# Two Helices Against an Anti-Sigma Factor Antagonist: A Study in Interface Chemistry

The target is an anti-sigma factor antagonist from Microbacteriaceae, and the binder is a minibinder of 79 residues.

Target sequence: MTITTETIEPDITILNVGDRLTASSAQELRAAVRRAVDAGSPRIVVELSEVRVMDSSGLGALVSALKIARQAGGDLRIASPSRQVAMALTLSNLDRLLVGFDCAAAAYRE

Starting binder sequence: QSPIDRFFRAIERALKILEDEDEGGEDADDEFVEVLDEALDIFLDIAAAPEKEDDEEIGEELKELAEMMVELAEKWLRQ

Predicted starting complex, target first:
Amino acid sequence: MTITTETIEPDITILNVGDRLTASSAQELRAAVRRAVDAGSPRIVVELSEVRVMDSSGLGALVSALKIARQAGGDLRIASPSRQVAMALTLSNLDRLLVGFDCAAAAYRE
Amino acid sequence: QSPIDRFFRAIERALKILEDEDEGGEDADDEFVEVLDEALDIFLDIAAAPEKEDDEEIGEELKELAEMMVELAEKWLRQ
């Protein structure tokens, strides 16, 4: 699975996650966040609109990626979660940590 | 061993990692993530199990387990 990146501001990076956010993609997500942080872009948005499969390891990957971003003085937010993903976040209370938005452009508005 | 007992054991292991700040850094973070993944997996299995009619008490128990996980994660994020 390949994560693609897009920078919309010098310090905001959108990570487009492919079809699966699971144990197999967790390391790629963390590496992409580290690269964005190292490039001076510690405000991260994880775009979830194409994610079809997410499990507990995917949720854990988002939380660990959040820590990487916050340690760099930034943040990690999510965009376009499916109804099932949003429900899993609410059920686990992780929506308290992983703030969700309808689209990536809204995540750091103002 | 019951799923709830396995969950509490994972929570206890996560607490120990947070209290044992010998090195911190990458090794402790990797270990915490492994334990967090385990707790999340057990939690989602409990939540997805076929439930009996009128399982309002199970909903309250799940809410308590979710709160324990989030409090641990919040503590970890502050380190």

Every structure and every outcome below is computed by a structure prediction model; none has been tested at the bench.

## Positions 37 and 76, facing S56 and K67

The first round makes two mutations to the starting design, D37→V/W76→F. For the D37→V/W76→F variant, the predicted strength of binding grows, and the pair becomes the new template. D37, on the binder's helix 2, only grazes the target's S56, S57 and G60, whereas V37 rests firmly against S56 and S57. On helix 3, W76 packs against the target's V63, S64 and K67; F76 gives up S64 but keeps the other two, along with a hydrogen bond from its own backbone to K67. Nearby, the binder's V33 gains contact with G60, while E74 loses a salt bridge with R96. A likely reason for the gain is that an uncharged valine settles against this surface more easily than a charged aspartate, though the round does not separate the two mutations.

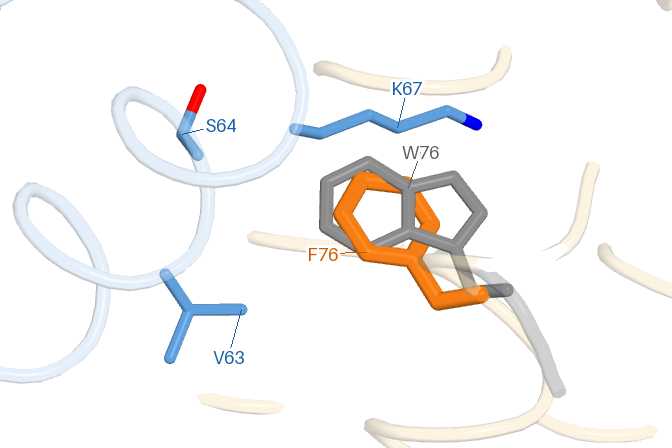
W76→F near the target's V63, S64 and K67, with the old side chain in gray, the new one in orange and the target's residues in blue. These views use one predicted model apiece and draw its polar contacts as dashes; only those that persist from model to model count as bonds in the text.

## Helix 3 from N93 to K67

The next round tries E26→D/A66→L. With E26→D/A66→L in place, predicted binding falls, so the template stands. At position 26 on helix 2, aspartate keeps the salt bridge that glutamate makes with the target's R34. The larger change is at position 66 on helix 3, where A66 packs against the target's S92 and N93 but L66 touches only S92. The binder's E67 also loses its hydrogen bond to N93, and F43 loses its contact with S92. The bulkier leucine may fit poorly in a place that suits alanine, although the mutations were made together.

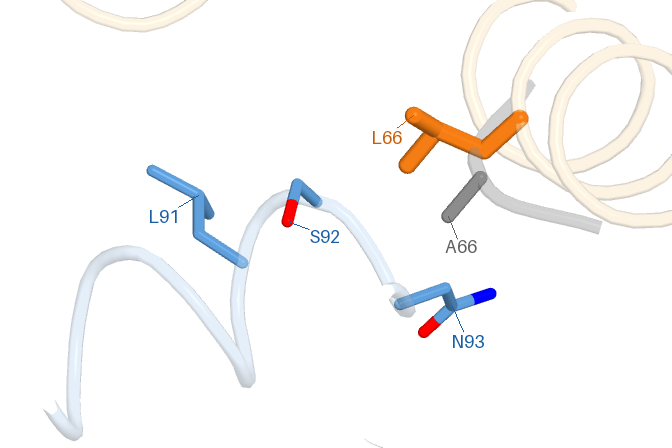
A66→L beside the target's L91, S92 and N93.

E67→V/L77→I follows, again on helix 3. Under E67→V/L77→I, the interface with the target is predicted to become neither stronger nor weaker, and the template is kept. E67 has both a hydrogen bond to the target's N93 and a salt bridge with R96; V67 has neither, and merely brushes N93. L77 packs against L66, K67 and L97, and isoleucine there exchanges L97 for R70. Isoleucine is as greasy as leucine and of similar size, which may be why most of that contact survives. The loss of two polar contacts at position 67 carries no visible cost here.

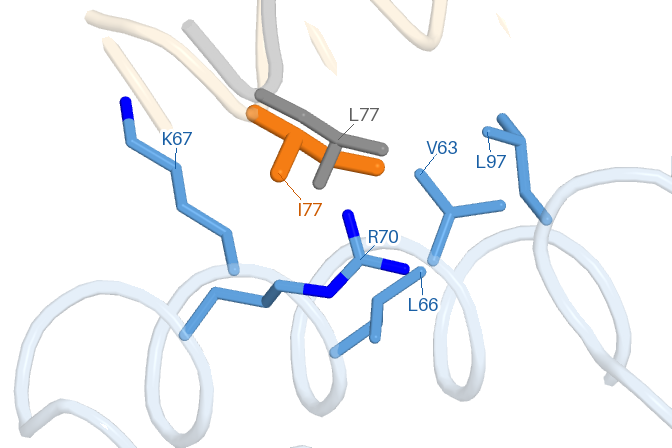
L77→I among the target's V63, L66, K67, R70 and L97.

Next come A66→V/F76→L, which touch both ends of the same helix 3 surface. Binding after A66→V/F76→L is predicted to be far weaker, and the template does not change. The model no longer settles on a dependable placement for either new side chain, so there are no new contacts to compare. What is at stake is clear from the template: A66 lies against the target's S92 and N93, and F76 against V63 and K67. Leucine is greasy but lacks phenylalanine's flat aromatic ring, which is one possible reason for the drop; the added bulk of V66 could also contribute.

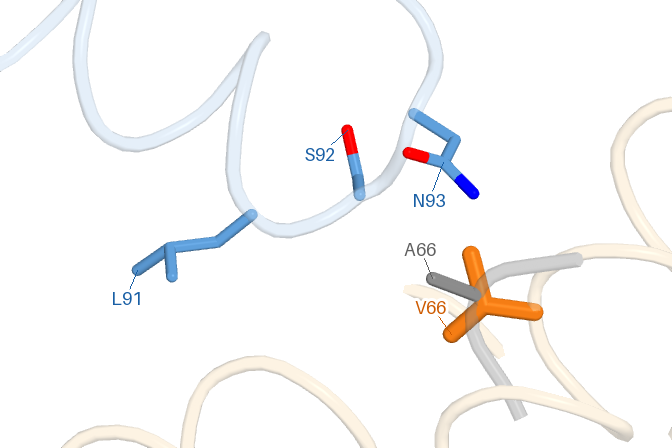
A66→V beside the target's L91, S92 and N93.

Position 76 changes again in E74→H/F76→S. Under E74→H/F76→S, predicted affinity for the target goes down sharply, and the template is retained. H74 still packs against the target's L97, as E74 does. S76 keeps the backbone hydrogen bond to K67 and adds another hydrogen bond to that residue, but its packing on V63 and K67 is gone. On helix 2, the binder's D29 and V33 lose their packing on K67 and G60 as well. The small, polar serine probably cannot replace the nonpolar surface of phenylalanine, and an extra hydrogen bond does not make up for it.

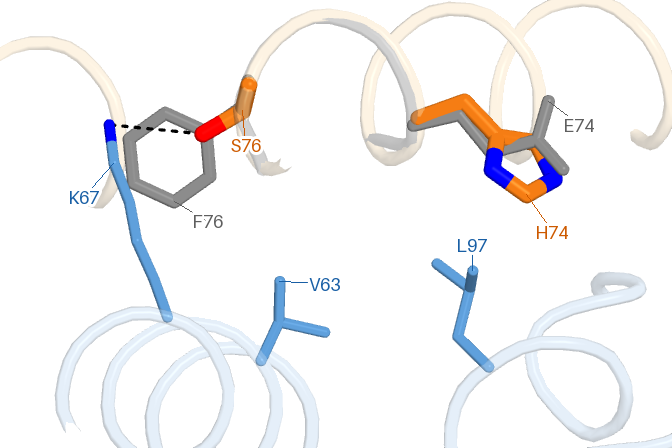
F76→S and E74→H near the target's V63, K67 and L97.

## The middle of helix 3, facing L94 and L97

The following round pairs P50→A, late in helix 2, with M69→I on helix 3. For the P50→A/M69→I variant, the predicted strength of binding grows, and both mutations pass into the template. Position 50 has no lasting contact with the target before or after, so any effect it has must be indirect. M69 packs against the target's S92, while I69 packs against L94 instead. The backbone of the binder's A66 also gains a hydrogen bond to N93. Exchanging a polar serine for a greasy leucine as the neighbor plausibly suits a nonpolar side chain, but the share owed to each mutation stays unknown.

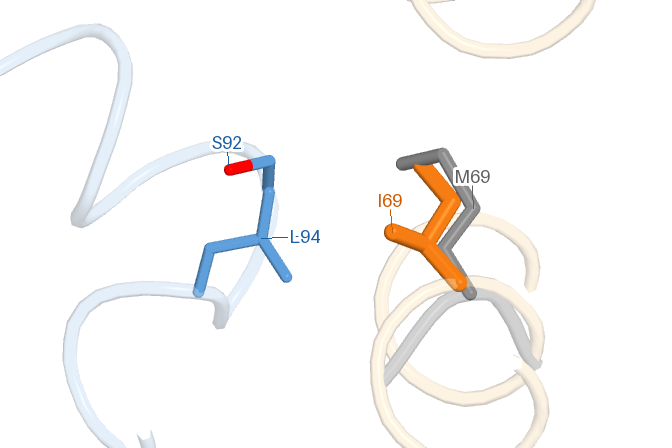
M69→I between the target's S92 and L94.

On this updated template, A66→S/V70→Y is tried. With A66→S/V70→Y in place, predicted binding stays level, and the template is unchanged. S66 reproduces everything A66 does: it packs on the target's S92 and N93, and its backbone keeps the hydrogen bond to N93. Y70, much larger than V70, still packs on N93, R96 and L97. Serine is only slightly larger than alanine, which may explain how easily it is accommodated.

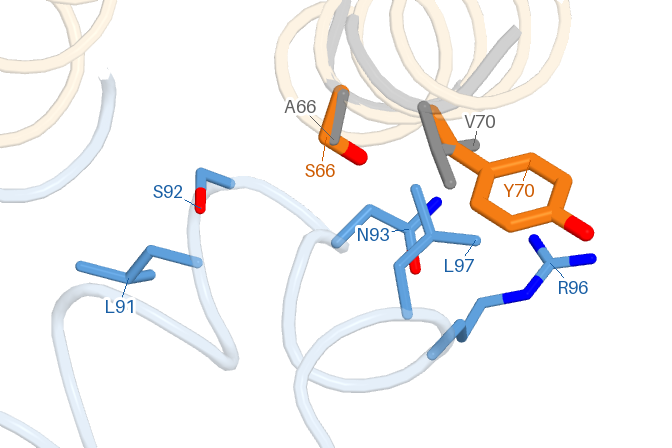
V70→Y and A66→S near the target's L91, S92, N93, R96 and L97.

V70→Y returns in the next round with a different partner, Q79→H, in the loop at the binder's end. Under V70→Y/Q79→H, the interface with the target is predicted to become neither stronger nor weaker; the template holds. This time Y70 keeps R96 and L97 but loses N93, and the binder's E74 drops its packing on L97. Position 79 makes only glancing contact, with the target's K67 and Q71 as glutamine and with K67 alone as histidine. Tyrosine's broad ring may compensate for the contacts lost around it.

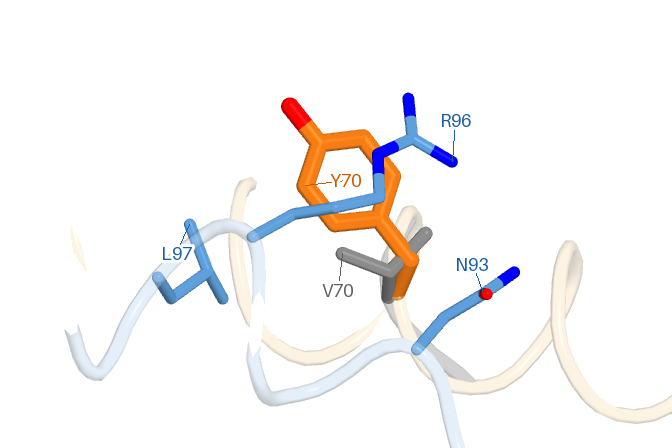
V70→Y near the target's N93, R96 and L97, from the variant that also carries Q79→H.

V70→Y appears once more, now beside V33→I on helix 2. Binding after V33→I/V70→Y is predicted to be the same, so nothing is carried forward. I33 keeps V33's contacts with the target's G60 and S64 and adds V63. Y70 again holds R96 and L97 without N93. Isoleucine is one carbon larger than valine, enough to account for the added neighbor, yet the extra contact brings no computed gain.

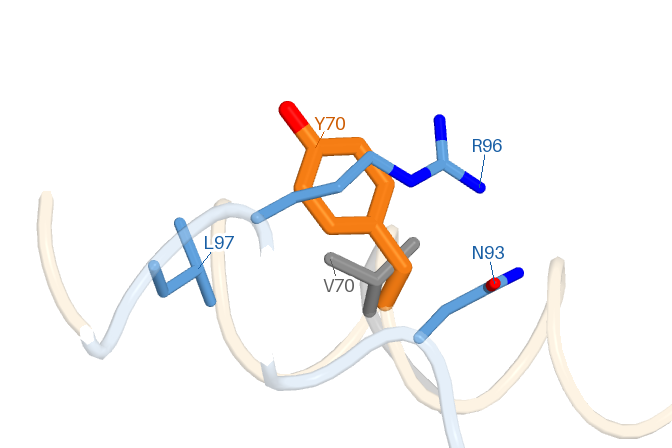
V70→Y near the target's N93, R96 and L97, from the variant that also carries V33→I.

## Helix 2 along S56 to S64, with helix 3 alongside

V37→L/V70→A changes one residue on each helix. Under V37→L/V70→A, predicted affinity for the target goes down sharply, and the template remains. L37 keeps the target's S56 and S57 and adds G60. A70 retains N93 but loses R96 and L97. The disturbance spreads: on helix 2, the binder's L36 loses V63 and L40 loses L94, while A66 loses its backbone hydrogen bond to N93. A new salt bridge between E74 and R96 does not rescue the design. Alanine is probably too small to cover what valine covers at position 70, though the larger L37 may share the blame.

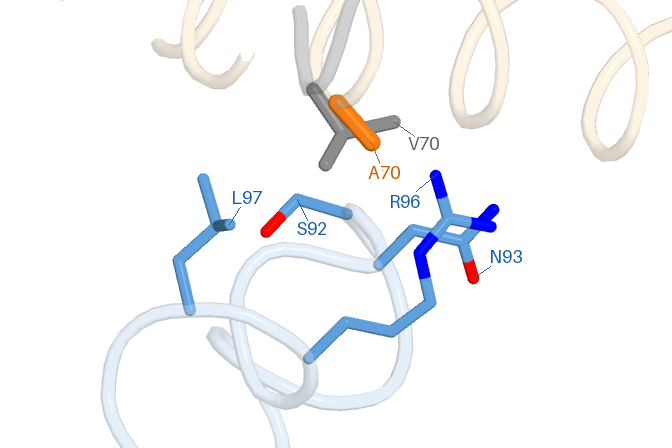
V70→A near the target's S92, N93, R96 and L97.

A73→V/E74→S alters two neighbors on helix 3. For the A73→V/E74→S variant, the predicted strength of binding persists, and the template is kept as it was. A73 just grazes the target's V63, L94 and L97; V73 packs on all three. E74 packs on L97, whereas S74 scarcely reaches it. The larger valine may offset the shorter serine, leaving the balance about where it was.

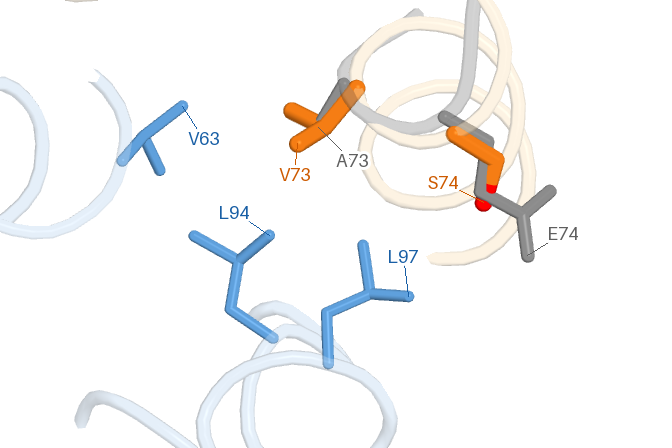
A73→V and E74→S near the target's V63, L94 and L97.

V33→I is tested again, now with D41→A, also on helix 2. With V33→I/D41→A in place, predicted binding stays level, and neither mutation is adopted. I33 once more packs on the target's G60, V63 and S64. D41 has a hydrogen bond to S56; alanine, with no polar group on its side chain, loses it and only skims that serine. That hydrogen bond seems to contribute little, unless the added contact at position 33 hides its loss.

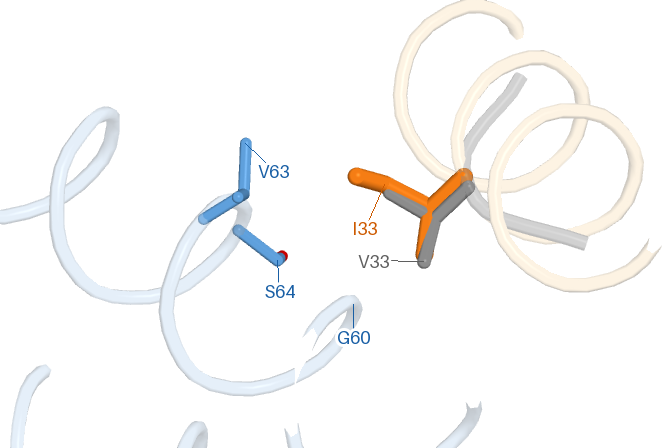
V33→I beside the target's G60, V63 and S64.

The next pair is L44→N/Q79→V. Under L44→N/Q79→V, the interface with the target is expected to become neither stronger nor weaker, and the template goes on unaltered. L44, on helix 2, packs against the target's S56; N44 meets the same serine through a hydrogen bond. V79 makes the same faint contact with K67 and Q71 as Q79 does. A polar side chain facing a serine hydroxyl is a reasonable substitute for a greasy one, which may be why the exchange is neutral.

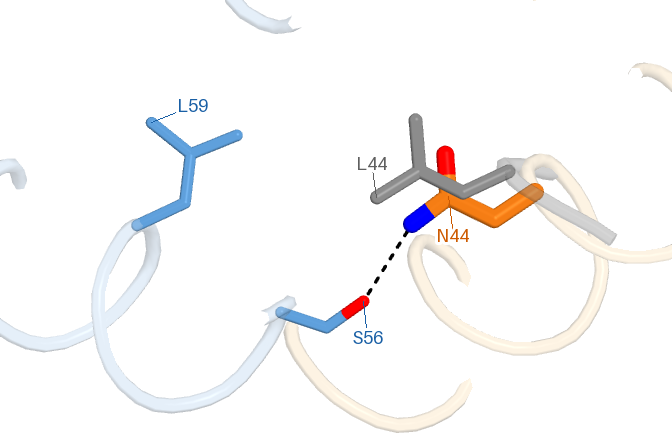
L44→N near the target's S56 and L59.

## Outlying contacts with R30, R34, K67 and L91

D29→H/F43→V changes two contact residues on helix 2. Binding after D29→H/F43→V is predicted to be about the same, and the template stays. D29 packs on the target's K67 and forms a salt bridge with it. H29 has no salt bridge, but packs on S64 and K67 and gains a hydrogen bond to S64. F43 packs on L91 and S92, while the smaller V43 just grazes L91. Elsewhere, the binder's D30 gains a salt bridge with R30 and A47 gains packing on L91, while A66 loses its backbone hydrogen bond to N93. These gains and losses may roughly cancel.

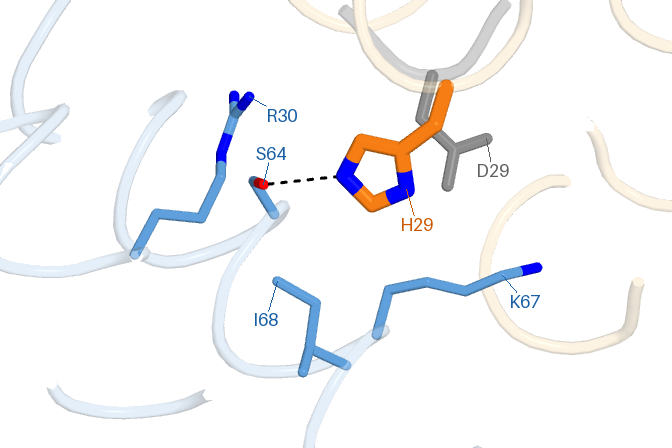
D29→H near the target's R30, S64, K67 and I68.

E67→T/L77→I revisits two helix 3 positions. Under E67→T/L77→I, predicted affinity for the target holds steady, and the template is not replaced. T67 loses both the hydrogen bond to the target's N93 and the salt bridge with R96, keeping only a slight touch on N93. I77 packs on L66 and K67 but not L97. The backbone hydrogen bond from the binder's A66 to N93 goes too. The contacts alone do not explain why so many losses cost so little.

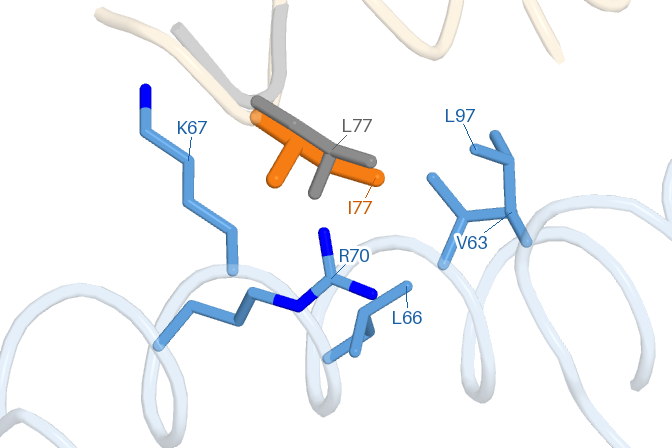
L77→I among the target's V63, L66, K67, R70 and L97, from the variant that also carries E67→T.

D30→N/A47→E works at the margin of helix 2. For the D30→N/A47→E variant, the predicted strength of binding persists, with no change to the template. N30 touches the target's R30 as lightly as D30 does. A47 barely meets L91, while the longer E47 packs on it. Glutamate's charge has no evident partner there, which may be why the added contact earns nothing.

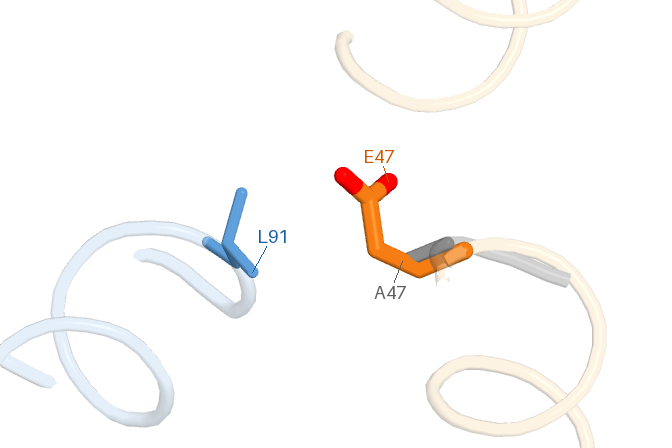
A47→E beside the target's L91.

E26→S/K63→H alters one residue on each helix. With E26→S/K63→H in place, predicted binding stays level, and the template is left alone. E26 forms a salt bridge with the target's R34, which the short, uncharged S26 cannot make. K63 has a faint contact with N93 that H63 loses. The salt bridge therefore looks dispensable in this setting.

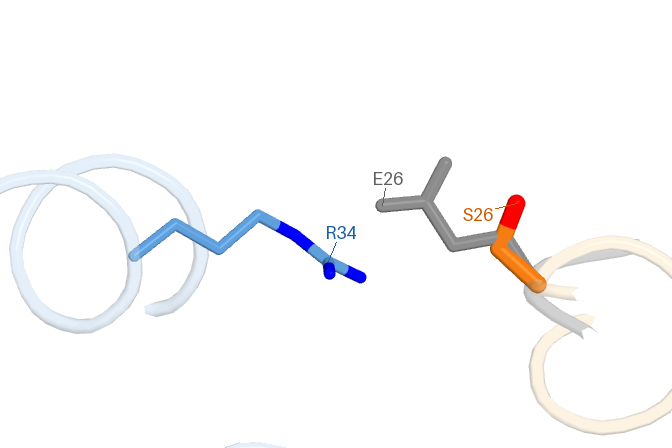
E26→S near the target's R34.

## Position 40, facing S56, L59 and L94

L40→N/E67→A combines a helix 2 mutation with another change at position 67. Under L40→N/E67→A, the interface with the target is predicted to become much weaker, and the template survives. L40 packs on the target's S56, L59 and L94; N40 instead forms hydrogen bonds to S56 and S92. A67 has no lasting contact, so the hydrogen bond to N93 and the salt bridge with R96 disappear. The binder's F43 loses S92, and A66 loses both its packing and its backbone hydrogen bond to N93. Because V67 and T67 lost the same polar contacts without a computed penalty, the polar asparagine among greasy leucines is the likelier cause, though not an isolated one.

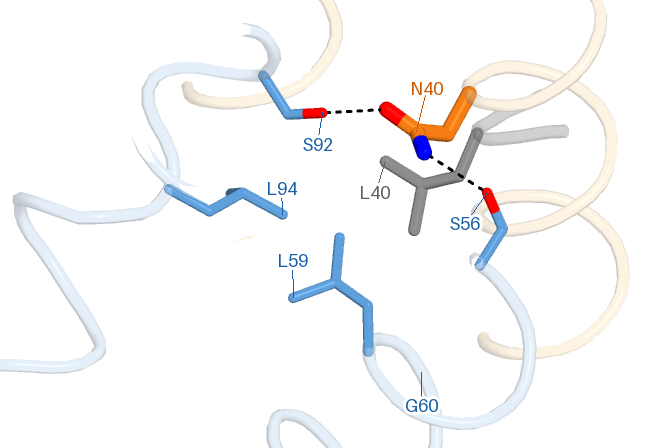
L40→N near the target's S56, L59, G60, S92 and L94.

## The complete interface and its lessons

The overall best is the template carrying D37→V, W76→F, P50→A and M69→I, predicted to bind far more strongly than the starting design.

Final binder sequence: QSPIDRFFRAIERALKILEDEDEGGEDADDEFVEVLVEALDIFLDIAAAAEKEDDEEIGEELKELAEMIVELAEKFLRQ

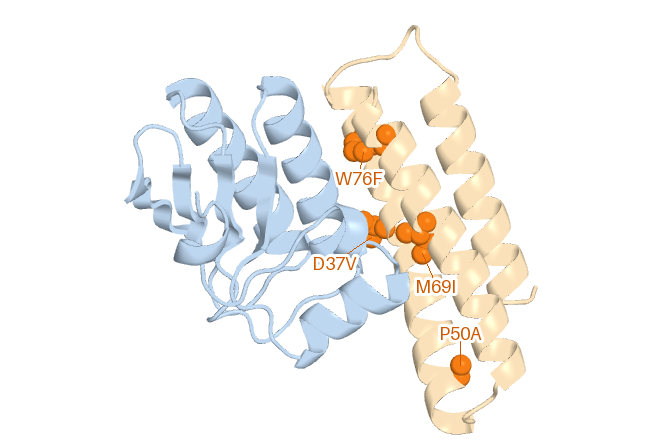
The whole final complex, with the target in pale blue, the binder in pale orange and the side chains that differ from the start as orange spheres.

The predictions favor a binder that covers this target with a nonpolar core shared by two helices. Position 76 wants an aromatic residue against V63 and K67: phenylalanine sits in the best design, and both variants that replace it with leucine or serine fall sharply, each alongside a second mutation. Position 40 appears to want leucine against S56, L59 and L94, and a polar replacement is best avoided. Position 70 accepts valine or tyrosine against R96 and L97, while alanine is suspect.

Size matters at position 66, where alanine and serine suit S92 and N93, and larger leucine and valine appear only in variants that lose ground. Valine at 37 and isoleucine at 69 belong to the gains, but each arrived with a partner, so their individual worth is unproven. Positions 33 and 77 tolerate either valine or isoleucine and either leucine or isoleucine, respectively.

The polar rim is more forgiving. Replacing E26, D41 or E67 removes hydrogen bonds or salt bridges with R34, S56, N93 or R96, yet variants doing so often hold level. Such contacts are reasonable additions, but the predictions do not favor buying them at the expense of the nonpolar core. Nor do they show that all of them can be removed at once.